Side-chain substitutions in a minibinder against a STAS/SEC14 domain-containing protein

The starting design was a helical minibinder of 82 residues, modelled against a largely helical face of a STAS/SEC14 domain-containing protein from Pseudomonadota. All structures and effects described here came from structure prediction, not measurement, and real binding may differ.

Target sequence: MACELVWEPEGVLSKFSGRISGTEFLDTVARIQSDARYDDARYVIHDLSAVATDEISDAVLTELSILHFGACASCPNCRVVFVTTDAALSERVERILMAPKMKSYDVEIRPTVVEARDWLDTQPQLLRLSDVMGFWSR

Starting binder sequence: SKKLKEALEMAKKILSDVENDIKEHEKENYKMLKIAIASVLGSDKDKVLDFIVDQFKRFTKEKKIFFLTQLINLAEALIADE

Modelled complex:
Amino acid sequence: MACELVWEPEGVLSKFSGRISGTEFLDTVARIQSDARYDDARYVIHDLSAVATDEISDAVLTELSILHFGACASCPNCRVVFVTTDAALSERVERILMAPKMKSYDVEIRPTVVEARDWLDTQPQLLRLSDVMGFWSR
Amino acid sequence: SKKLKEALEMAKKILSDVENDIKEHEKENYKMLKIAIASVLGSDKDKVLDFIVDQFKRFTKEKKIFFLTQLINLAEALIADE
Repeated sequence: MACELVWEPEGVLSKFSGRISGTEFLDTVARIQSDARYDDARYVIHDLSAVATDEISDAVLTELSILHFGACASCPNCRVVFVTTDAALSERVERILMAPKMKSYDVEIRPTVVEARDWLDTQPQLLRLSDVMGFWSR
Repeated sequence: SKKLKEALEMAKKILSDVENDIKEHEKENYKMLKIAIASVLGSDKDKVLDFIVDQFKRFTKEKKIFFLTQLINLAEALIADE
């Protein structure tokens, strides 16, 4: 598995290539969420455009949705973009991660990193957790 | 389901302890949290569940309350759909 993490001032780009197992993908997400820089992240871009074979199954994406739920309390202003042209992966991401069953990150799919960044640039600013927590602490 | 209702009650107990700064049952509350997360979120992967419990341990009080409130809301919504 080849993955390069590129930490940016407001987010992170994870660049995958070759063959990616579900375990390797989830471990990368856990690494990102464990990094001290993640608390201030506004986005995660998972660049899968150079991946030849992925094992990112329904079960893997379900576990990712659970990791998103867990992280959302500490990093609520994050958006996630999958960069891929693989129609089958896109269908799975859309069905599993873009359904509104639980409080979670906005997830989107774009064919290139440039288009992922364009989408992110047009998105409204999410409320900070401190603003919301004032309401809930009553 | 019975598991969801039990998970909801576990999450409510933990929330009450966090809100009131009660640490007497903290170790058992982390065990109950793992069970509640598994039941409500539908995961049986210990590695993912342990990761999330470890995140929770490091949350501030305000973040713990937010997390538990969202877990409770989800559990209630799932029970309502049954």

The binder lay across the target helix running from Thr62 to Ser74. Leu41, in the binder's second helix, rested on target Ile66, Phe69 and Met102, and the following loop passed target Glu63. The third helix set Val48, Phe51 and Ile52 around target Leu67 and made polar contacts with target Asp27 and Gln33. From the fourth helix, binder Phe67, Gln70 and Leu71 gathered around target Phe69. Each mutant was built on, and compared with, the best design so far, termed the incumbent.

For Ser43Asn, predicted binding suffered. The serine, in the binder's loop, had hydrogen-bonded to target Glu63, whereas the asparagine lay against target Ile66. Binder Lys45 also lost touch with Glu63, and binder Ile52 with target Leu67. The small hydroxyl may have held the loop in a way the longer amide could not.

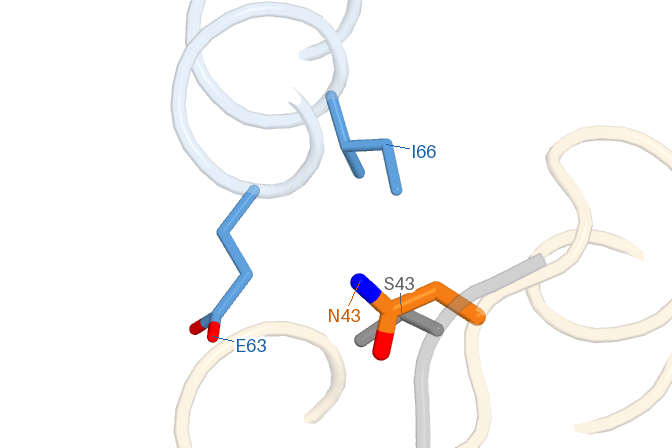
Ser43Asn beside target Glu63 and Ile66, with the old side chain in gray, the new one in orange and target residues in blue. Each close-up shows one of several predicted models, with close polar atoms joined by dashes; the discussion ignores those that don't recur across predictions.

Carrying Lys45Arg, the modelled complex appeared far less stable than the incumbent. Both side chains extended from the same binder loop to rest on target Glu63, and the charge was conserved. The hydrogen bond from binder Gln55 to target Gln33 disappeared, but the contacts did not readily explain so large an effect.

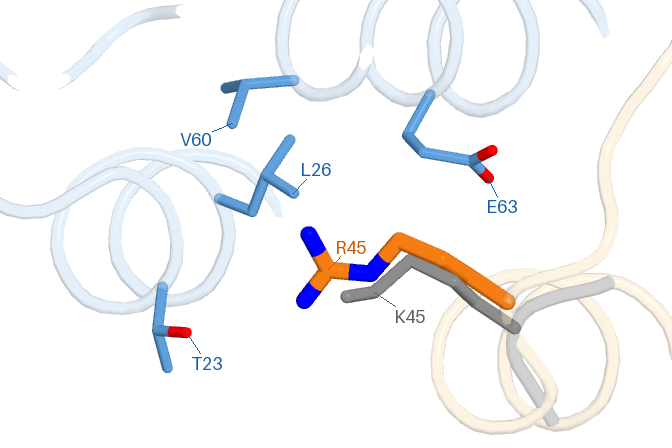
Lys45Arg with target Thr23, Leu26, Val60 and Glu63.

The model suggested that Leu41Trp+Phe51Lys greatly hindered recognition of the target. The tryptophan kept the leucine's partners and added a hydrogen bond to target Ser65. The lysine stayed on target Ala30 and Leu67 but no longer reached Gln33, and the bond from binder Ser43 to target Glu63 was lost. A charge on a nonpolar patch was a plausible cost, although the two substitutions could not be separated.

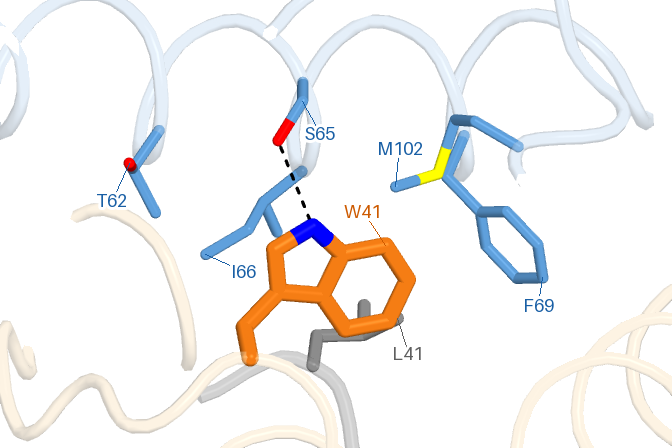
Leu41Trp with target Thr62, Ser65, Ile66, Phe69 and Met102.

Leu74Glu was predicted to preserve affinity and was not retained. In the binder's fourth helix, the glutamate leaned on target Met102 as the leucine had. Tolerance of a charge suggested a position near the rim, where a carboxylate could remain in water.

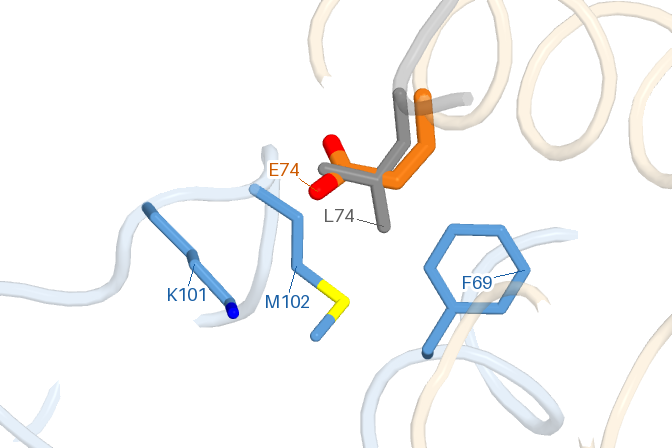
Leu74Glu near target Phe69, Lys101 and Met102.

With Leu41Lys+Phe67Tyr, predicted binding weakened sharply, and the model could not place the binder reliably. Binder Leu41 had covered target Ile66, Phe69 and Met102, while binder Phe67 had lain over target Phe69 and Gly70. Each substitution brought a polar group to nonpolar surface, so either might have been responsible.

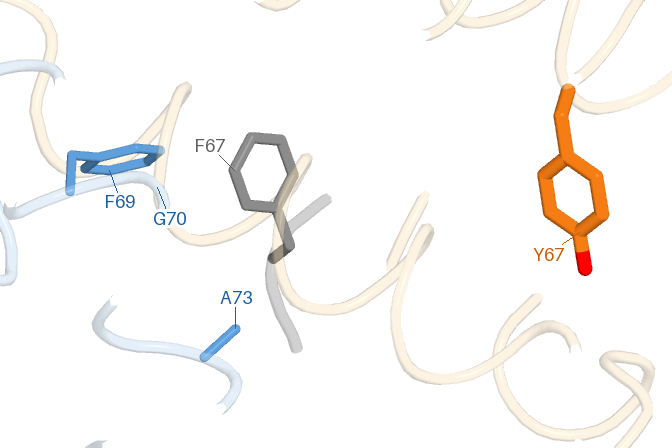
Phe67Tyr overlaid on the earlier design's pose, with target Phe69, Gly70 and Ala73.

With Ile65Phe+Leu71Phe in place, computed binding was much weaker than for the incumbent, and no dependable pose emerged. Both positions lay in the binder's fourth helix, where Ile65 had no steady contact with the target and Leu71 touched target Phe69. The larger rings could have disturbed the binder's own packing, crowded the interface, or both.

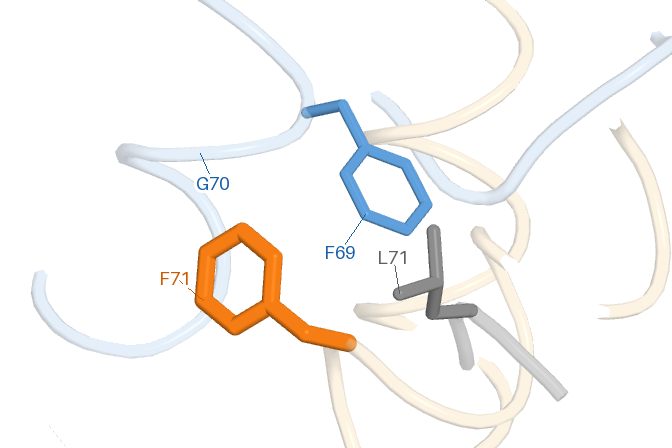
Leu71Phe superimposed on the earlier design's pose, with target Phe69 and Gly70.

In the case of Lys45Tyr+Phe59Asn, predicted binding declined. The tyrosine still rested on target Glu63, but the asparagine gave up the contact that the phenylalanine had made from its loop with target Ala73 and Ser74. Binder Leu41 also left target Met102. A new salt bridge from binder Lys63 to target Asp39 apparently did not compensate, and neither substitution could be blamed alone.

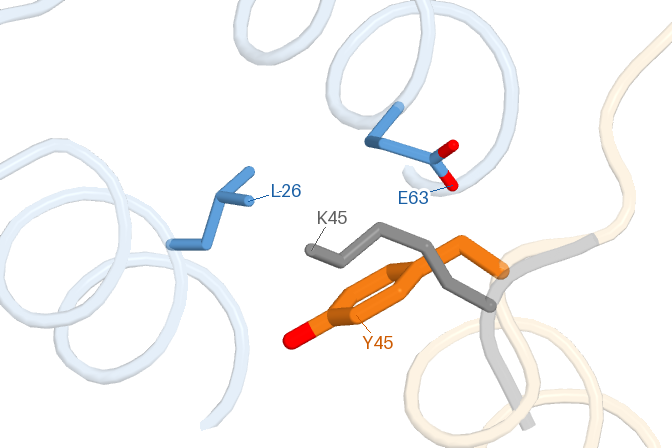
Lys45Tyr alongside target Leu26 and Glu63.

The complex carrying Phe51Leu was computed to be far less stable than the incumbent. From the binder's third helix, the phenylalanine had spanned target Ala30, Gln33 and Leu67, whereas the leucine reached only Ala30 and Leu67. Hydrophobic character alone thus seemed insufficient, and the breadth of the ring probably mattered.

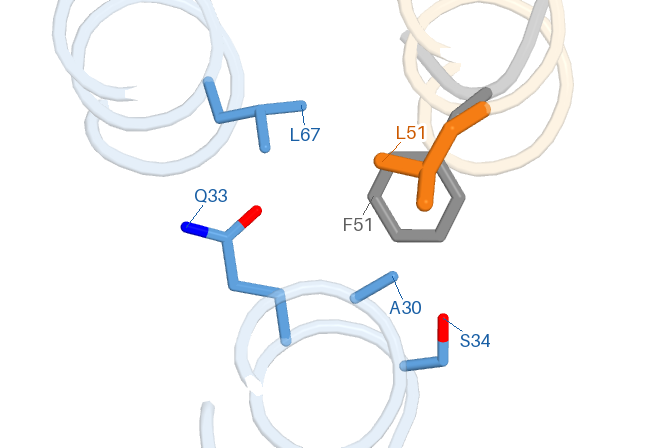
Phe51Leu among target Ala30, Gln33, Ser34 and Leu67.

According to the model, Leu41Glu severely impaired recognition, leaving the binder's position uncertain. This substitution put an acid where the leucine had met target Ile66, Phe69 and Met102. Removing a carboxylate from water is costly, and these nonpolar residues presumably offered nothing in return.

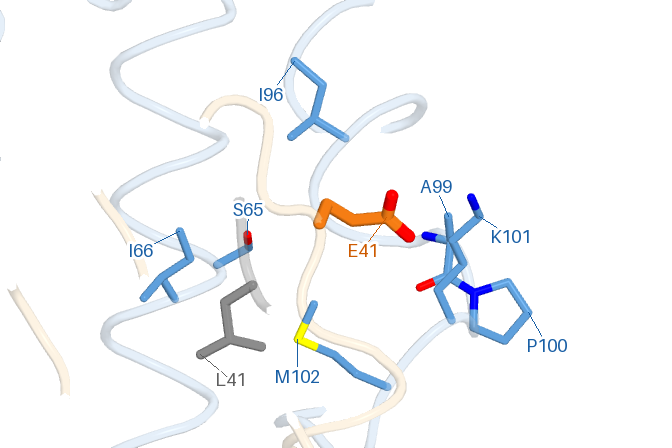
Leu41Glu laid onto the earlier design's pose, with target residues including Ser65, Ile66, Lys101 and Met102.

Leu71Arg was predicted to lower affinity greatly, and again no reliable pose was found. The binder's leucine had sat against target Phe69. Arginine can stack on aromatic rings, but its length and charge probably suited this spot poorly.

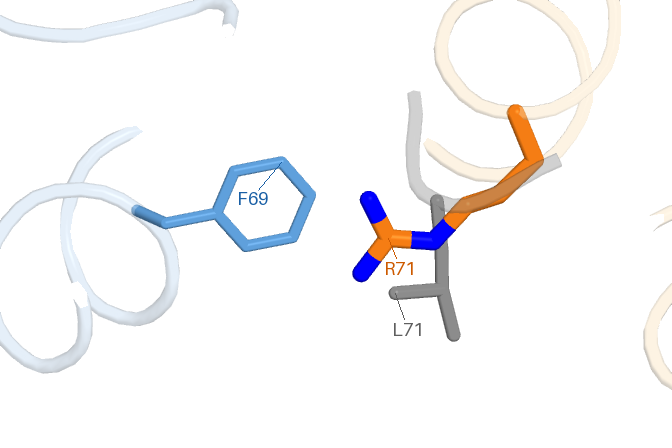
Leu71Arg placed on the earlier design's pose, beside target Phe69.

With Ile52Arg, modelled binding weakened markedly. The isoleucine, in the binder's third helix, had covered target Ile66 and Leu67. The arginine instead lay on target Gly70 and hydrogen-bonded to target Gln33 and the Leu67 backbone, while binder Gln55 lost its own bond to Gln33. The new polar contacts seemed a poor exchange for hydrophobic burial.

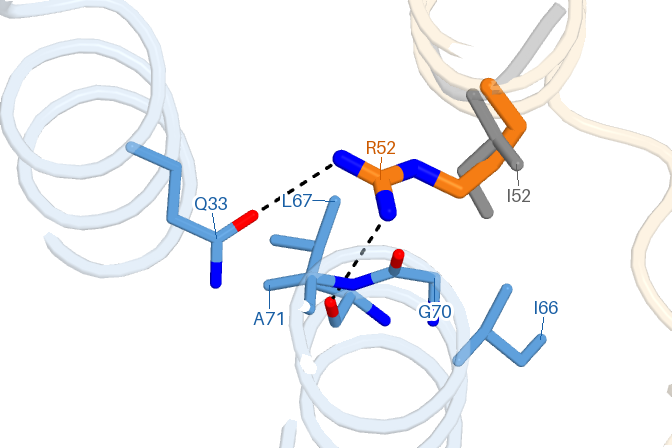
Ile52Arg with target Gln33, Ile66, Leu67, Gly70 and Ala71.

With Leu41Tyr in place, predicted binding was stronger, and this mutant became the incumbent. The tyrosine kept target Ile66, Phe69 and Met102 and extended to Ser65. Nearby, binder Val48 gained target Ile66, binder Ile52 moved from target Leu67 to Phe69 and Gly70, and binder Asp44 no longer lay close to the like charge of target Glu63. An uncharged ring probably covered this patch more fully, outweighing a lost contact between binder Phe51 and target Gln33.

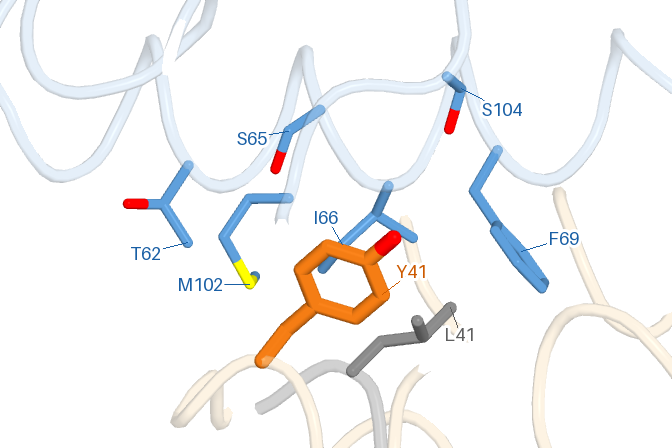
Leu41Tyr with target Thr62, Ser65, Ile66, Phe69, Met102 and Ser104.

As for Glu62Ala, computed binding suffered relative to the Tyr41 incumbent. The glutamate, early in the binder's fourth helix, had touched Met133 near the target's C-terminus, and the alanine made no steady contact. Losing this peripheral packing may have accounted for the decline.

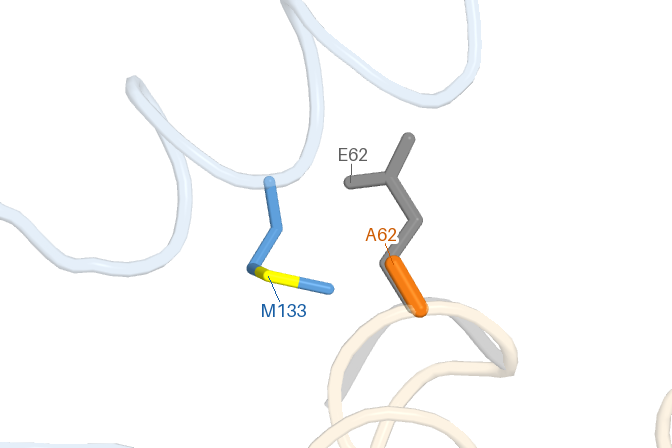
Glu62Ala next to target Met133.

Carrying Glu62Gln+Asp81Thr, the predicted complex appeared far less stable, and its arrangement could not be determined with confidence. In the incumbent, binder Glu62 touched target Met133, and binder Asp81, at the other end of the same helix, formed a salt bridge with target Lys101. Threonine could not sustain such a bridge, but two acids were removed together, so the cause remained open.

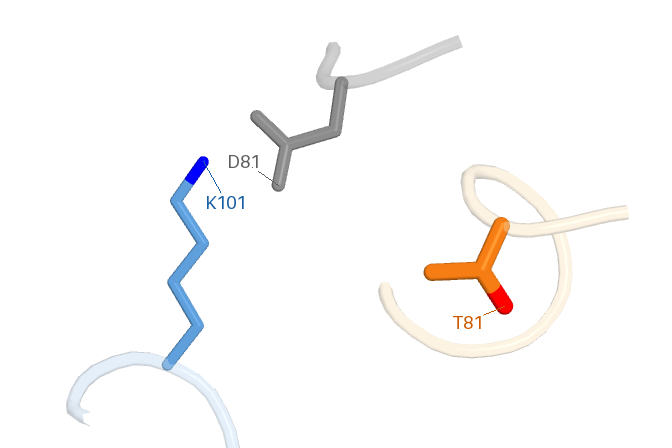
Asp81Thr overlaid on the earlier design's pose, near target Lys101.

The model indicated that Lys45Asn+Gln70Arg enhanced recognition, and both substitutions were carried forward alongside Tyr41. The asparagine rested on target Glu63 as the lysine had. The arginine kept the glutamine's packing on target Phe69 and added hydrogen bonds to the Phe69 backbone and target Ser104, although binder Ile52 lost touch with Phe69. The long hydrogen-bond donor offered an attractive explanation, but neither substitution was tested alone.

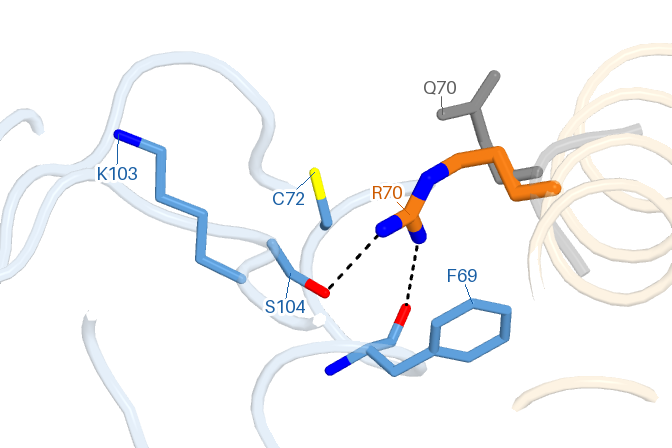
Gln70Arg with target Phe69, Cys72, Lys103 and Ser104.

Val48His+Leu71Tyr was expected to lower affinity relative to this new incumbent. In the binder's third helix, the histidine gained target Leu26 and a hydrogen bond to target Glu63, but surrendered the valine's contact with target Ile66. The tyrosine remained on target Phe69. Despite further contacts gained elsewhere, one or both of these bulkier, more polar residues may have fitted less well.

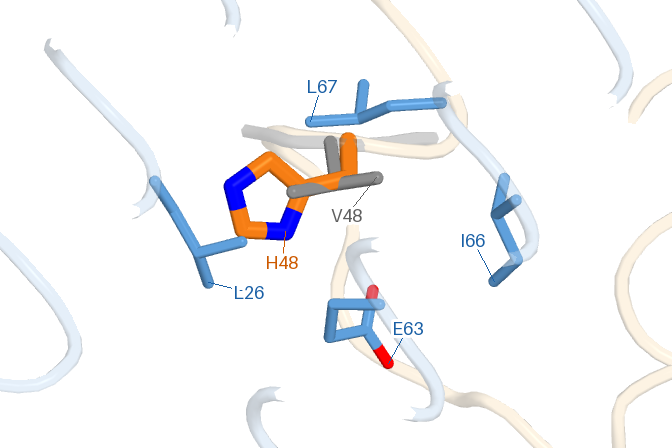
Val48His among target Leu26, Glu63, Ile66 and Leu67.

With Phe51Pro, predicted binding fell steeply. The ring's contacts with target Ala30, Gln33 and Leu67 vanished, and binder Phe67 lost target Gly70. Proline probably also strained the binder's third helix, since it lacks a backbone hydrogen-bond donor. As with leucine at this position, the result pointed to a need for the large ring.

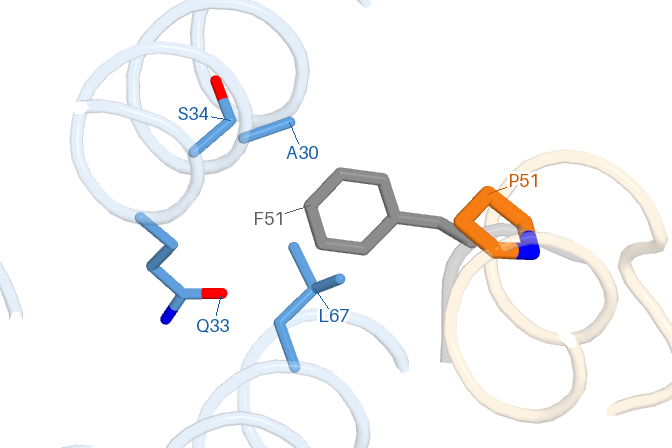
Phe51Pro with target Ala30, Gln33, Ser34 and Leu67.

With Leu74Phe in place, computed binding was about the same as for the incumbent, which was kept. The phenylalanine retained target Met102 and also reached Phe69. Since glutamate had likewise been tolerated, binder position 74 seemed to depend little on side-chain chemistry.

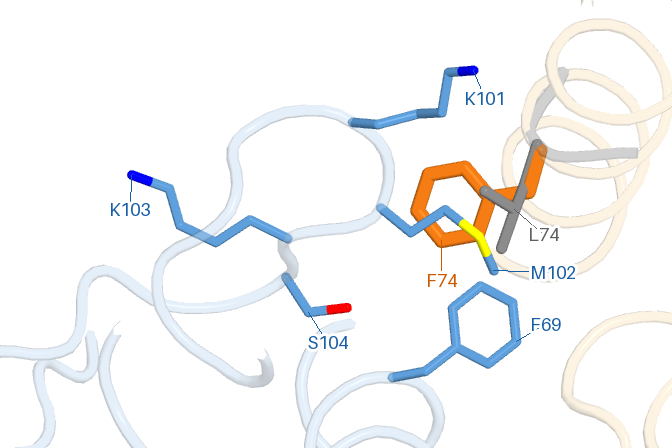
Leu74Phe near target Phe69, Lys101, Met102, Lys103 and Ser104.

For Phe59Tyr, predicted binding was essentially unaffected, and the substitution was not adopted. The ring in this binder loop stayed on target Ala73, while the tyrosine added contact with target Ser74 and hydrogen bonds to Ser74 and the Gly70 backbone. These bonds may merely have replaced those the same groups would make with water.

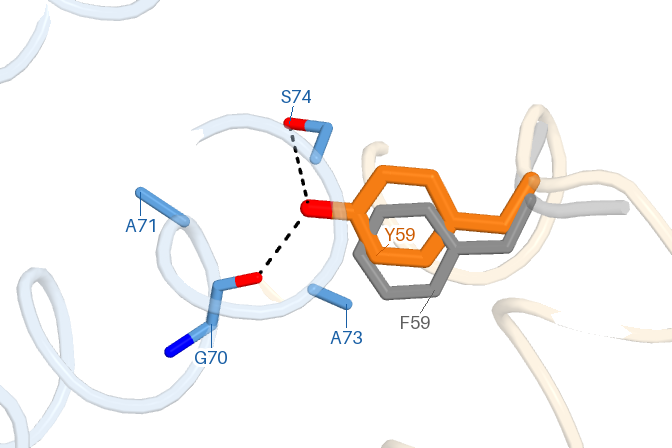
Phe59Tyr with target Gly70, Ala71, Ala73 and Ser74.

The best design overall was therefore Leu41Tyr+Lys45Asn+Gln70Arg. Its predicted binding was far better than that of the starting design, and its interface was modelled with confidence.

Final binder sequence: SKKLKEALEMAKKILSDVENDIKEHEKENYKMLKIAIASVYGSDNDKVLDFIVDQFKRFTKEKKIFFLTRLINLAEALIADE

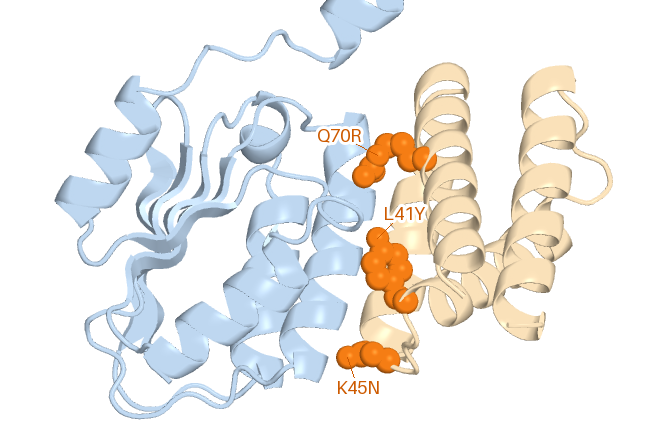
The whole final complex, with the target in pale blue, the binder in pale orange and the side chains that differ from the start as orange spheres.

Taken together, the predictions favored uncharged, largely hydrophobic cover for target Ile66, Leu67 and Phe69. On the binder, this meant tyrosine at position 41, phenylalanine at 51 to span target Ala30, Gln33 and Leu67, and isoleucine at 52. Val48, Phe67 and Leu71 completed this core in the best design, although positions 48 and 67 were varied only in pairs. Positions 59 and 74 were more permissive, the former accepting phenylalanine or tyrosine and the latter leucine, phenylalanine or glutamate.

Around that core, the predictions favored a binder with Ser43 bonded to target Glu63, glutamate over alanine at 62, and Asn45 together with Arg70, which reached the target's Phe69 backbone and Ser104. The best design also kept binder Lys47, Gln55 and Asp81 paired with target Asp27, Gln33 and Lys101, respectively. The predictions argued against charged residues at binder positions 41, 52 and 71, leucine or proline at 51, arginine at 45, and hydrogen bonds gained at the expense of nonpolar packing.